Reshaping a minibinder for Esterase/MT1895

Our target is Esterase/MT1895, from Pseudomonadota.

Target sequence: MPEPPAPPANEISAFAGFLGLKILLLGPERVEAELPVRPELLNRNGVLHGGAIMALADVLGGAGTFASLAPGQGTTTVESKTNFFRPLPPDEPARAVSVPLHKGRRTMVWQTSVLRADGKLAAMITQTQMILDPAAPG

Starting binder: MKFLGVEKYKSKKTGEEYEISVWQDDDDPNYIYVYVNIKGFPRIRYMVIYRSPKDSKESLEEKVEKAVELAKEAID

Modelled complex:
Amino acid sequence: MPEPPAPPANEISAFAGFLGLKILLLGPERVEAELPVRPELLNRNGVLHGGAIMALADVLGGAGTFASLAPGQGTTTVESKTNFFRPLPPDEPARAVSVPLHKGRRTMVWQTSVLRADGKLAAMITQTQMILDPAAPG
Amino acid sequence: MKFLGVEKYKSKKTGEEYEISVWQDDDDPNYIYVYVNIKGFPRIRYMVIYRSPKDSKESLEEKVEKAVELAKEAID
């Protein structure tokens, strides 16, 4: 019997799996995800750590970029800026939506909104990804 | 995840050829994941989830058909 194909390994990345990030929708024009706010992700004040929010957004911007690339292209993060507006408590998952603001030949910019369960904006990230072409064969 | 099948699909919008693979969640059988990649290129271009109602009478085949239709809508 033929072997089933491997599922897309690590869905997005091993780091996304480590965070417990659940991607709900992925495409070149939109990424949606939820992050359960586990005790390990809390800051000293008992709310979602700002670093976890930054990591969540990095995964989404990277994932959206990867979904947009031509075969053989890669990407790396050049810049990311986060504005924090409201805390995210542990009793509900954080929701995130990322959309492209710019898709050029050499760069893409994604904007990620991180939302509380009540729909209020907790953080907003803009992230610049460099598009890397494959090495020439020779 | 549990592999349920794969099919090829040519976009009506662009003519690009895709592979659509369908997977069932190990923990919740009502969650059907659909992955779309360009033919011959394993990186995912789209991922969508079909979630059947908790008390659905749909067969697994019917769930797969609906999940594939969601993927085709995302492509086109």

Every structure and outcome here is computed, not measured, with effects on binding inferred from models of the complex.

We begin with E17L, at a binder glutamate in the second strand that has no lasting contact with the target. The mutant underperforms in silico. It cannot be placed reliably on the target, which the contacts do not explain.

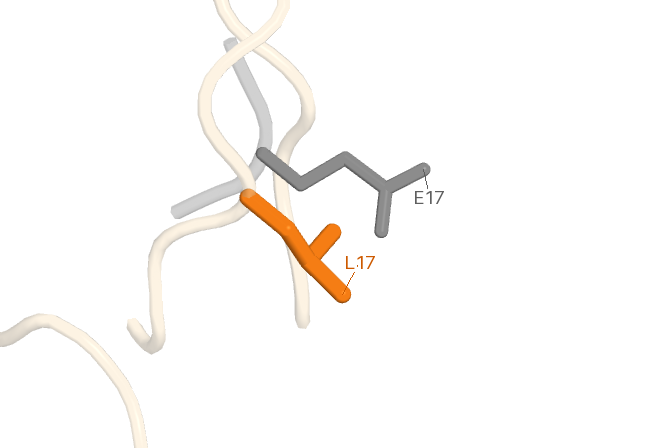
E17L, with no target residue near enough to draw; close-ups show old side chains in gray, new ones in orange and target residues in blue. Here and below, any dashes link polar atoms that lie close in one sampled model; the text goes by what most predictions agree on, which may be fewer bonds.

Next comes M47E. The binder's Met47, in its fourth strand, rests against target residues Ile23 through Leu26 and shares a backbone hydrogen bond with Leu26. The calculation disfavors this replacement, and no dependable complex emerges. A charge is probably costly on such a greasy surface.

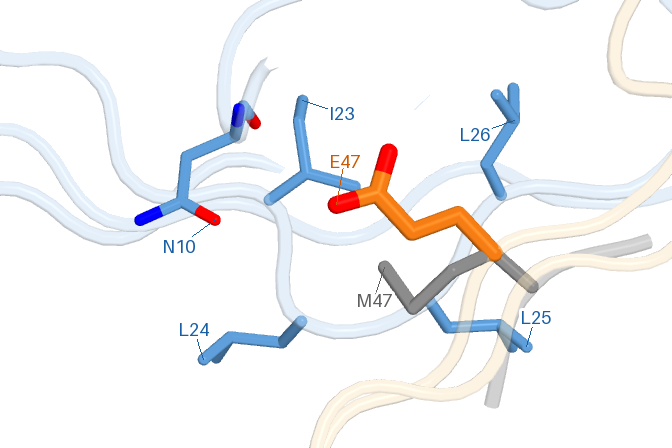
M47E beside target Ile23, Leu24, Leu25 and Leu26.

One position earlier, Y46N replaces a binder tyrosine that leans on target Pro28. The predicted effect is strongly negative. The binding arrangement becomes uncertain, perhaps because a small polar amide cannot cover proline as an aromatic ring does.

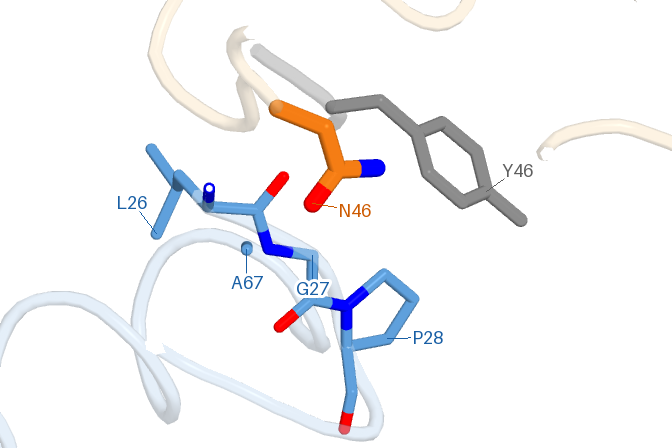
Y46N laid onto the earlier pose, near target Gly27, Pro28 and Ala67.

Now consider Y31W/R45K/I49A/A74V. The binder's Tyr31 grazes target Lys22, and its Arg45 touches target Pro28 and Ala67 while hydrogen bonding to the backbone of Ala67 and Leu69. Binder Ile49 meets target Leu24, and binder Ala74, in the helix, has no regular partner.

This mutant outperforms the start in silico and becomes the working design. The new Trp31 and Ala49 both touch target Leu24, with Ala49 adding a backbone hydrogen bond, and Val74 reaches target Leu25. Binder Lys45 keeps only target Pro28, and binder Ile44 leaves target Leu26. Closer pairing of the two proteins' strands may help, but we cannot credit any single replacement.

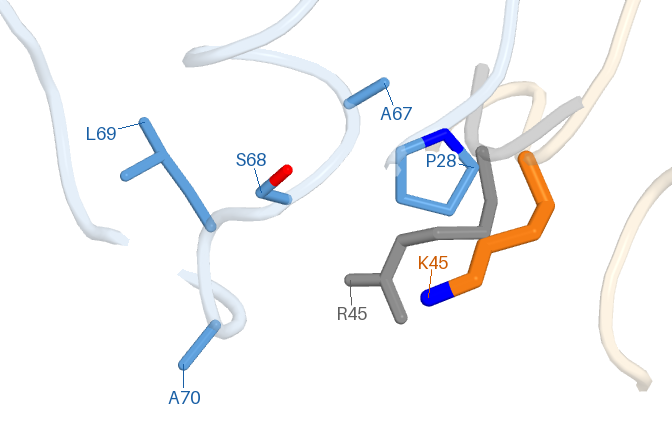
R45K near target Pro28, Ala67 and Leu69.

In this background we revisit M47E. The methionine now touches target Pro8, Ile23 and Leu26, still with its backbone bond. The mutant scores below the working design. Glutamate keeps that bond and touches Ile23 and Leu26, but loses Pro8. Both tests suggest that the site prefers a nonpolar side chain.

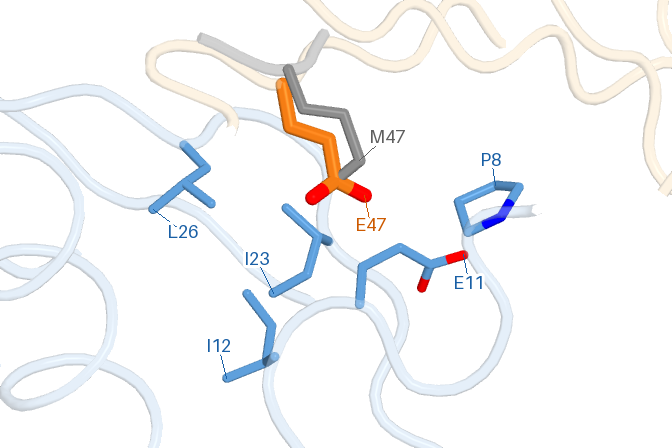
M47E among target Pro8, Ile23 and Leu26.

R43L takes us to a binder loop, where arginine lies against target Phe66 and hydrogen bonds to the backbone of target Ala70. Here the predicted effect is positive, and we carry Leu43 forward. Leucine retains Phe66 as the binder shifts position. Binder Ile38 gains target Pro71, and binder Lys45 trades target Pro28 for Ala67 and the Leu69 backbone, while contacts with target Gly27 and Leu25 disappear. An uncharged side chain plausibly sits more comfortably against the phenyl ring.

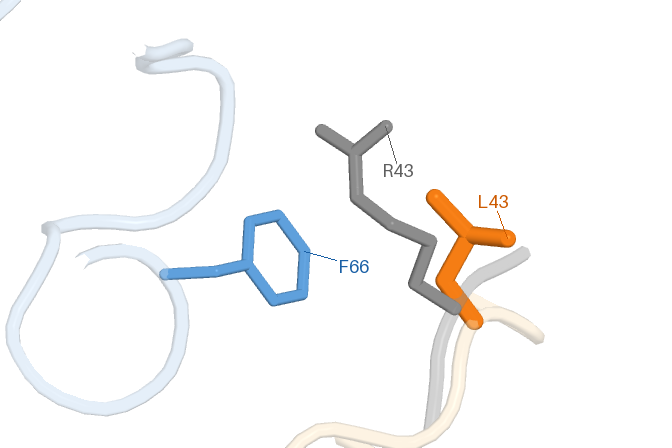
R43L at target Phe66, with the old binder laid onto the new pose.

D55G changes a binder loop aspartate with no persistent target contact. The calculation favors it, so Gly55 joins the working design. Glycine does not engage the target either, although binder Tyr35 now packs against target Glu11. Any benefit seems indirect, perhaps through greater freedom in the loop.

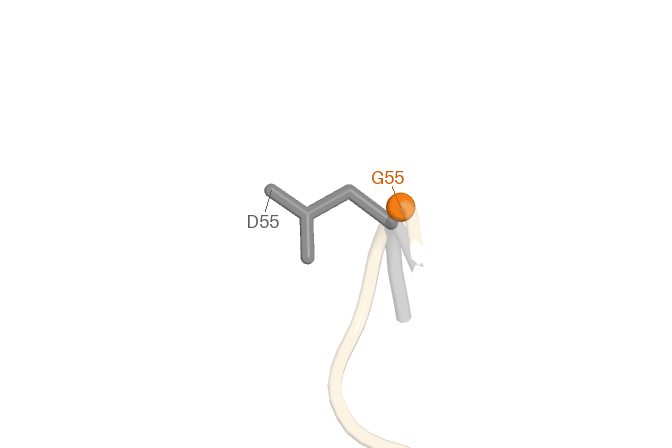
D55G, with no target residue close enough to show.

In the binder's helix, E61D shortens another side chain without a steady partner on the target. This mutant scores far below the working design. Aspartate finds no partner either, but binder Tyr33, Tyr35 and Ile38 lose their packing on target Lys22, Glu11 and Pro71, respectively, while binder Val74 regains target Leu25. Aspartate is a poorer helix former than glutamate, so it may disturb the fold.

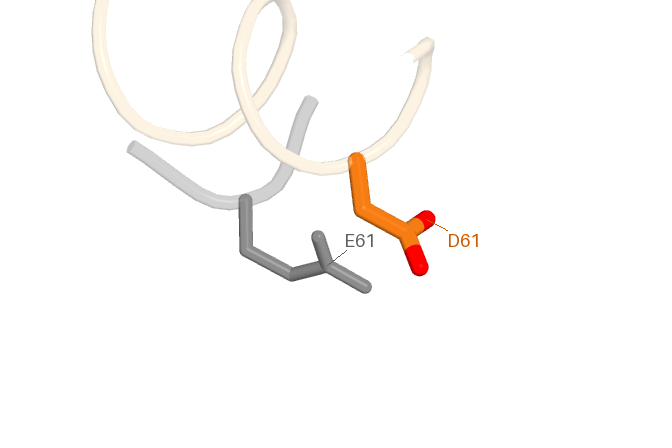
E61D, with no target residue within drawing range.

We turn to Y35E. The binder's Tyr35, in the third strand, touches target Pro8 and Glu11 and hydrogen bonds to the latter. The replacement is heavily disfavored by the calculation. Glutamate still reaches Pro8, but puts a negative charge beside Glu11, probably exchanging a hydrogen bond for repulsion. The binder's Tyr33 and Ile38 also lose their contacts.

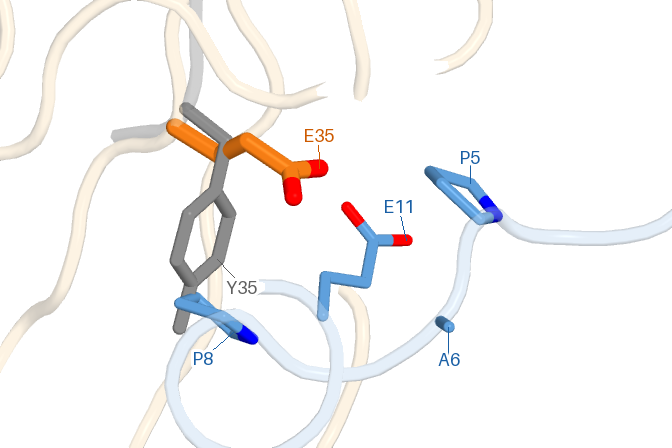
Y35E near target Pro8 and Glu11.

L43R restores arginine where the binder's leucine meets target Phe66. It underperforms in silico. Arginine touches target Phe66 and Leu69 and bonds to the Gln73 backbone, but the binder shifts again. It recovers contacts with target Leu25, Gly27 and Pro28, while binder Tyr33 and Ile38 disengage and binder Lys45 loses its bond to target Ala67. Leucine apparently supports the more favorable overall placement.

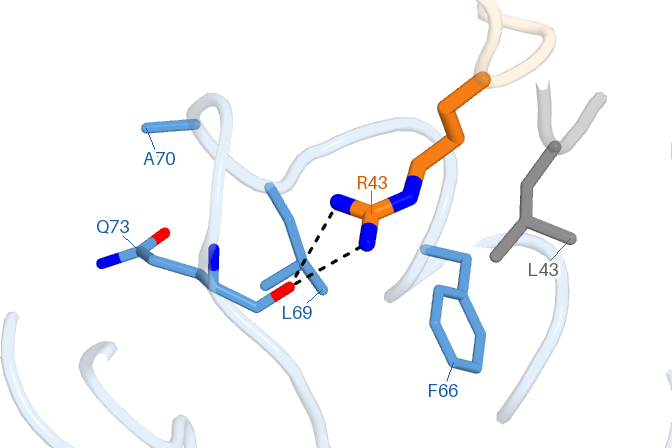
L43R beside target Phe66, Leu69 and Gln73.

Our next mutant is F3L/F41I/L43K/A49G. Binder Phe3 covers target Pro4 and Pro5, while binder Phe41, Leu43 and Ala49 touch target Pro71, Phe66 and Leu24, respectively. The predicted effect is sharply negative. Ile41 and Lys43 keep those partners, but Leu3 lets go of the prolines, and Gly49 retains only the backbone bond to Leu24. Lost nonpolar packing could be responsible, though the replacements cannot be judged separately.

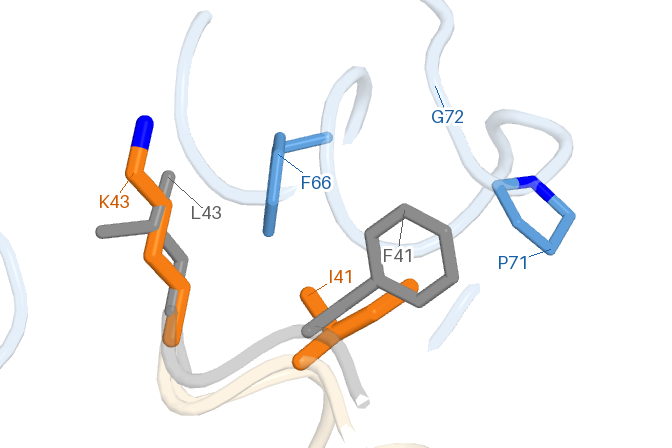
L43K and F41I near target Phe66 and Pro71.

A49E replaces the binder alanine that both touches target Leu24 and bonds to its backbone. The mutant scores well below the working design and has no trustworthy placement. A longer, charged side chain probably fits poorly where the strands meet.

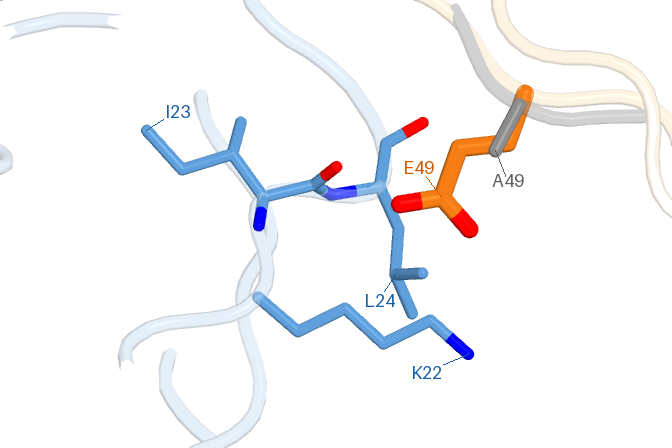
A49E laid onto the earlier pose, beside target Lys22, Ile23 and Leu24.

F3Y adds a hydroxyl to the binder ring that lies on target Pro4 and Pro5. The calculation is essentially indifferent, and we keep phenylalanine. Tyrosine covers both prolines, suggesting that either ring serves, although binder Tyr35 loses its packing on target Glu11.

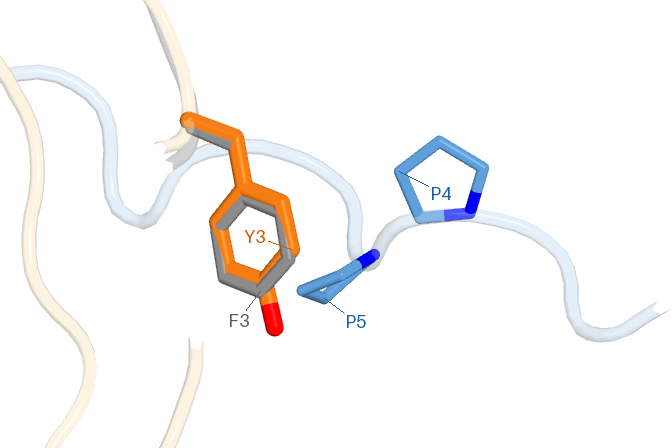
F3Y against target Pro4 and Pro5.

Now take E16K/I44F/Y46L/A49E. Binder Glu16 brushes target Pro71, binder Ile44 touches target Glu11, binder Tyr46 meets target Pro28 and Ala67, and binder Ala49 pairs with target Leu24. This combination underperforms badly in silico, yielding no reliable complex. A49E did the same alone, so we learn little about its companions.

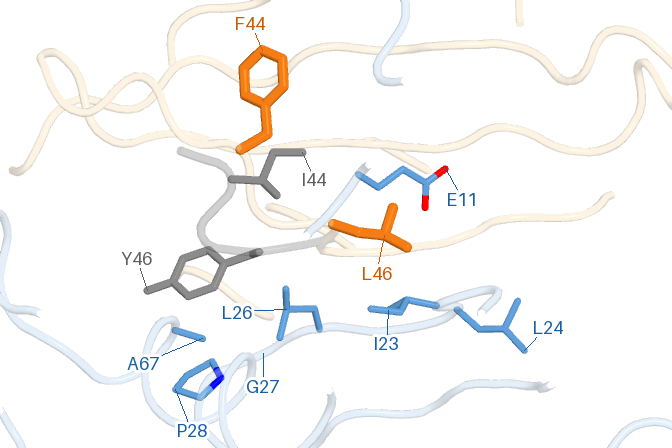
Y46L and I44F laid onto the earlier pose, near target Glu11, Pro28 and Ala67.

F3L/E16N/Y33S/L43V alters the binder's contacts with target Pro4 and Pro5, Pro71 (only a light touch), Lys22 and Phe66, in that order. The calculation disfavors the mutant. Among the new residues, only Val43 holds a steady contact, with Phe66. Binder Trp23 also loses target Ala6 and Pro7, and binder Tyr35 stops packing on target Glu11. A looser hold on the proline-rich segment may contribute, but no single cause is isolated.

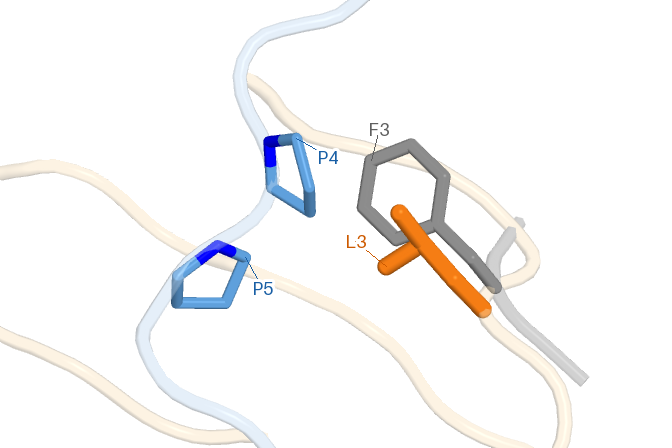
F3L beside target Pro4 and Pro5.

With I38W, we enlarge a side chain in the binder's third strand that touches target Pro71. The predicted effect is strongly negative. No convincing arrangement is found, possibly because tryptophan is too bulky here.

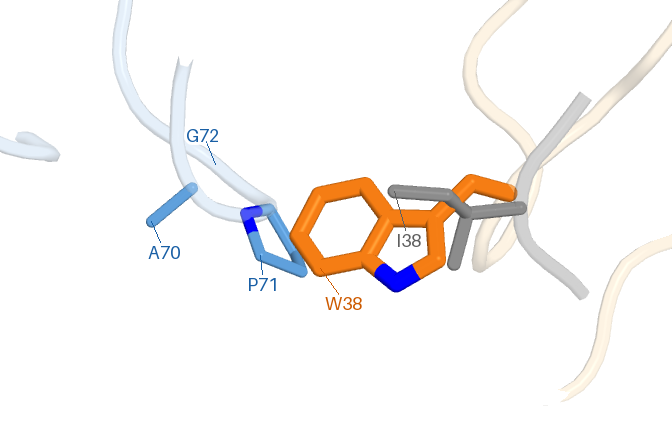
I38W laid onto the earlier pose, near target Ala70, Pro71 and Gly72.

A49V adds two methyl groups to the binder alanine paired with target Leu24. It scores far below the working design. Valine keeps both the packing and the backbone bond, while binder Tyr33 loses target Lys22. Branching may hinder a close fit, though the starting design accommodated isoleucine and these contacts do not fully explain the drop.

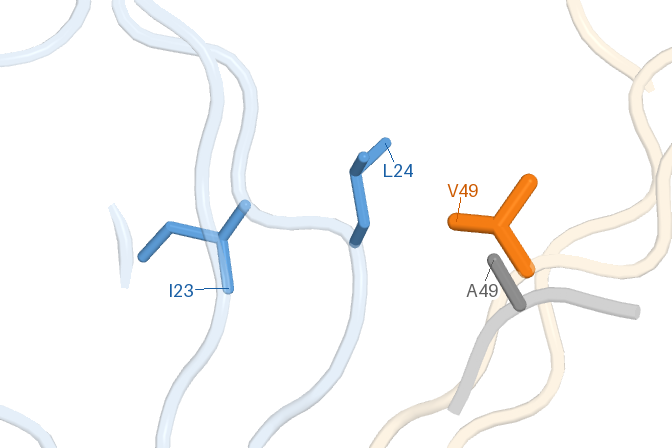
A49V next to target Ile23 and Leu24.

The best design overall therefore carries Y31W/R43L/R45K/I49A/D55G/A74V. It far outperforms the start in silico, with a confidently modelled interface.

Final binder: MKFLGVEKYKSKKTGEEYEISVWQDDDDPNWIYVYVNIKGFPLIKYMVAYRSPKGSKESLEEKVEKAVELAKEVID

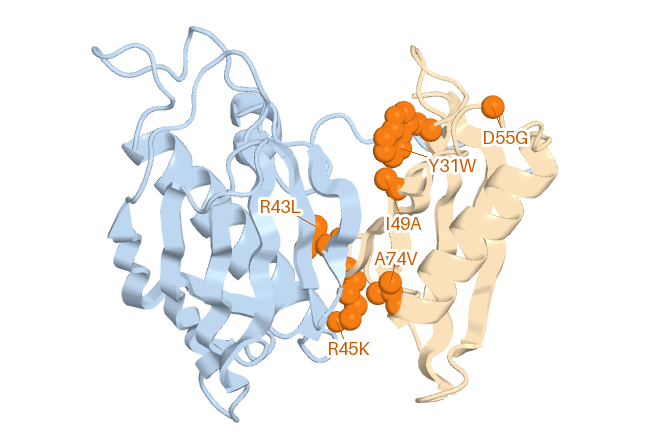
The final complex, with the target pale blue, the binder pale orange and side chains changed from the start as orange spheres.

So what does this target want? The predictions favor a binder strand paired with the target backbone at Leu24 and Leu26, carrying nonpolar methionine at binder position 47 and small alanine at 49. Around target Phe66 and Pro71, they favor leucine over arginine at binder position 43, and isoleucine over tryptophan at 38.

They also favor binder aromatics against target prolines: phenylalanine or tyrosine at 3 for Pro4 and Pro5, Tyr46 for Pro28, and Tyr35 for Pro8, with a hydrogen bond to target Glu11. In the best model, the binder's Trp23, Trp31, Tyr33 and Phe41 extend the packing and its Lys45 bonds to the target backbone, though none is tested alone.

The predictions argue against glutamate at binder positions 35, 47 and 49, valine at 49 and asparagine at 46. Away from the interface, they favor keeping the binder's Glu17, Gly55 and Glu61, so even positions without a target contact deserve care.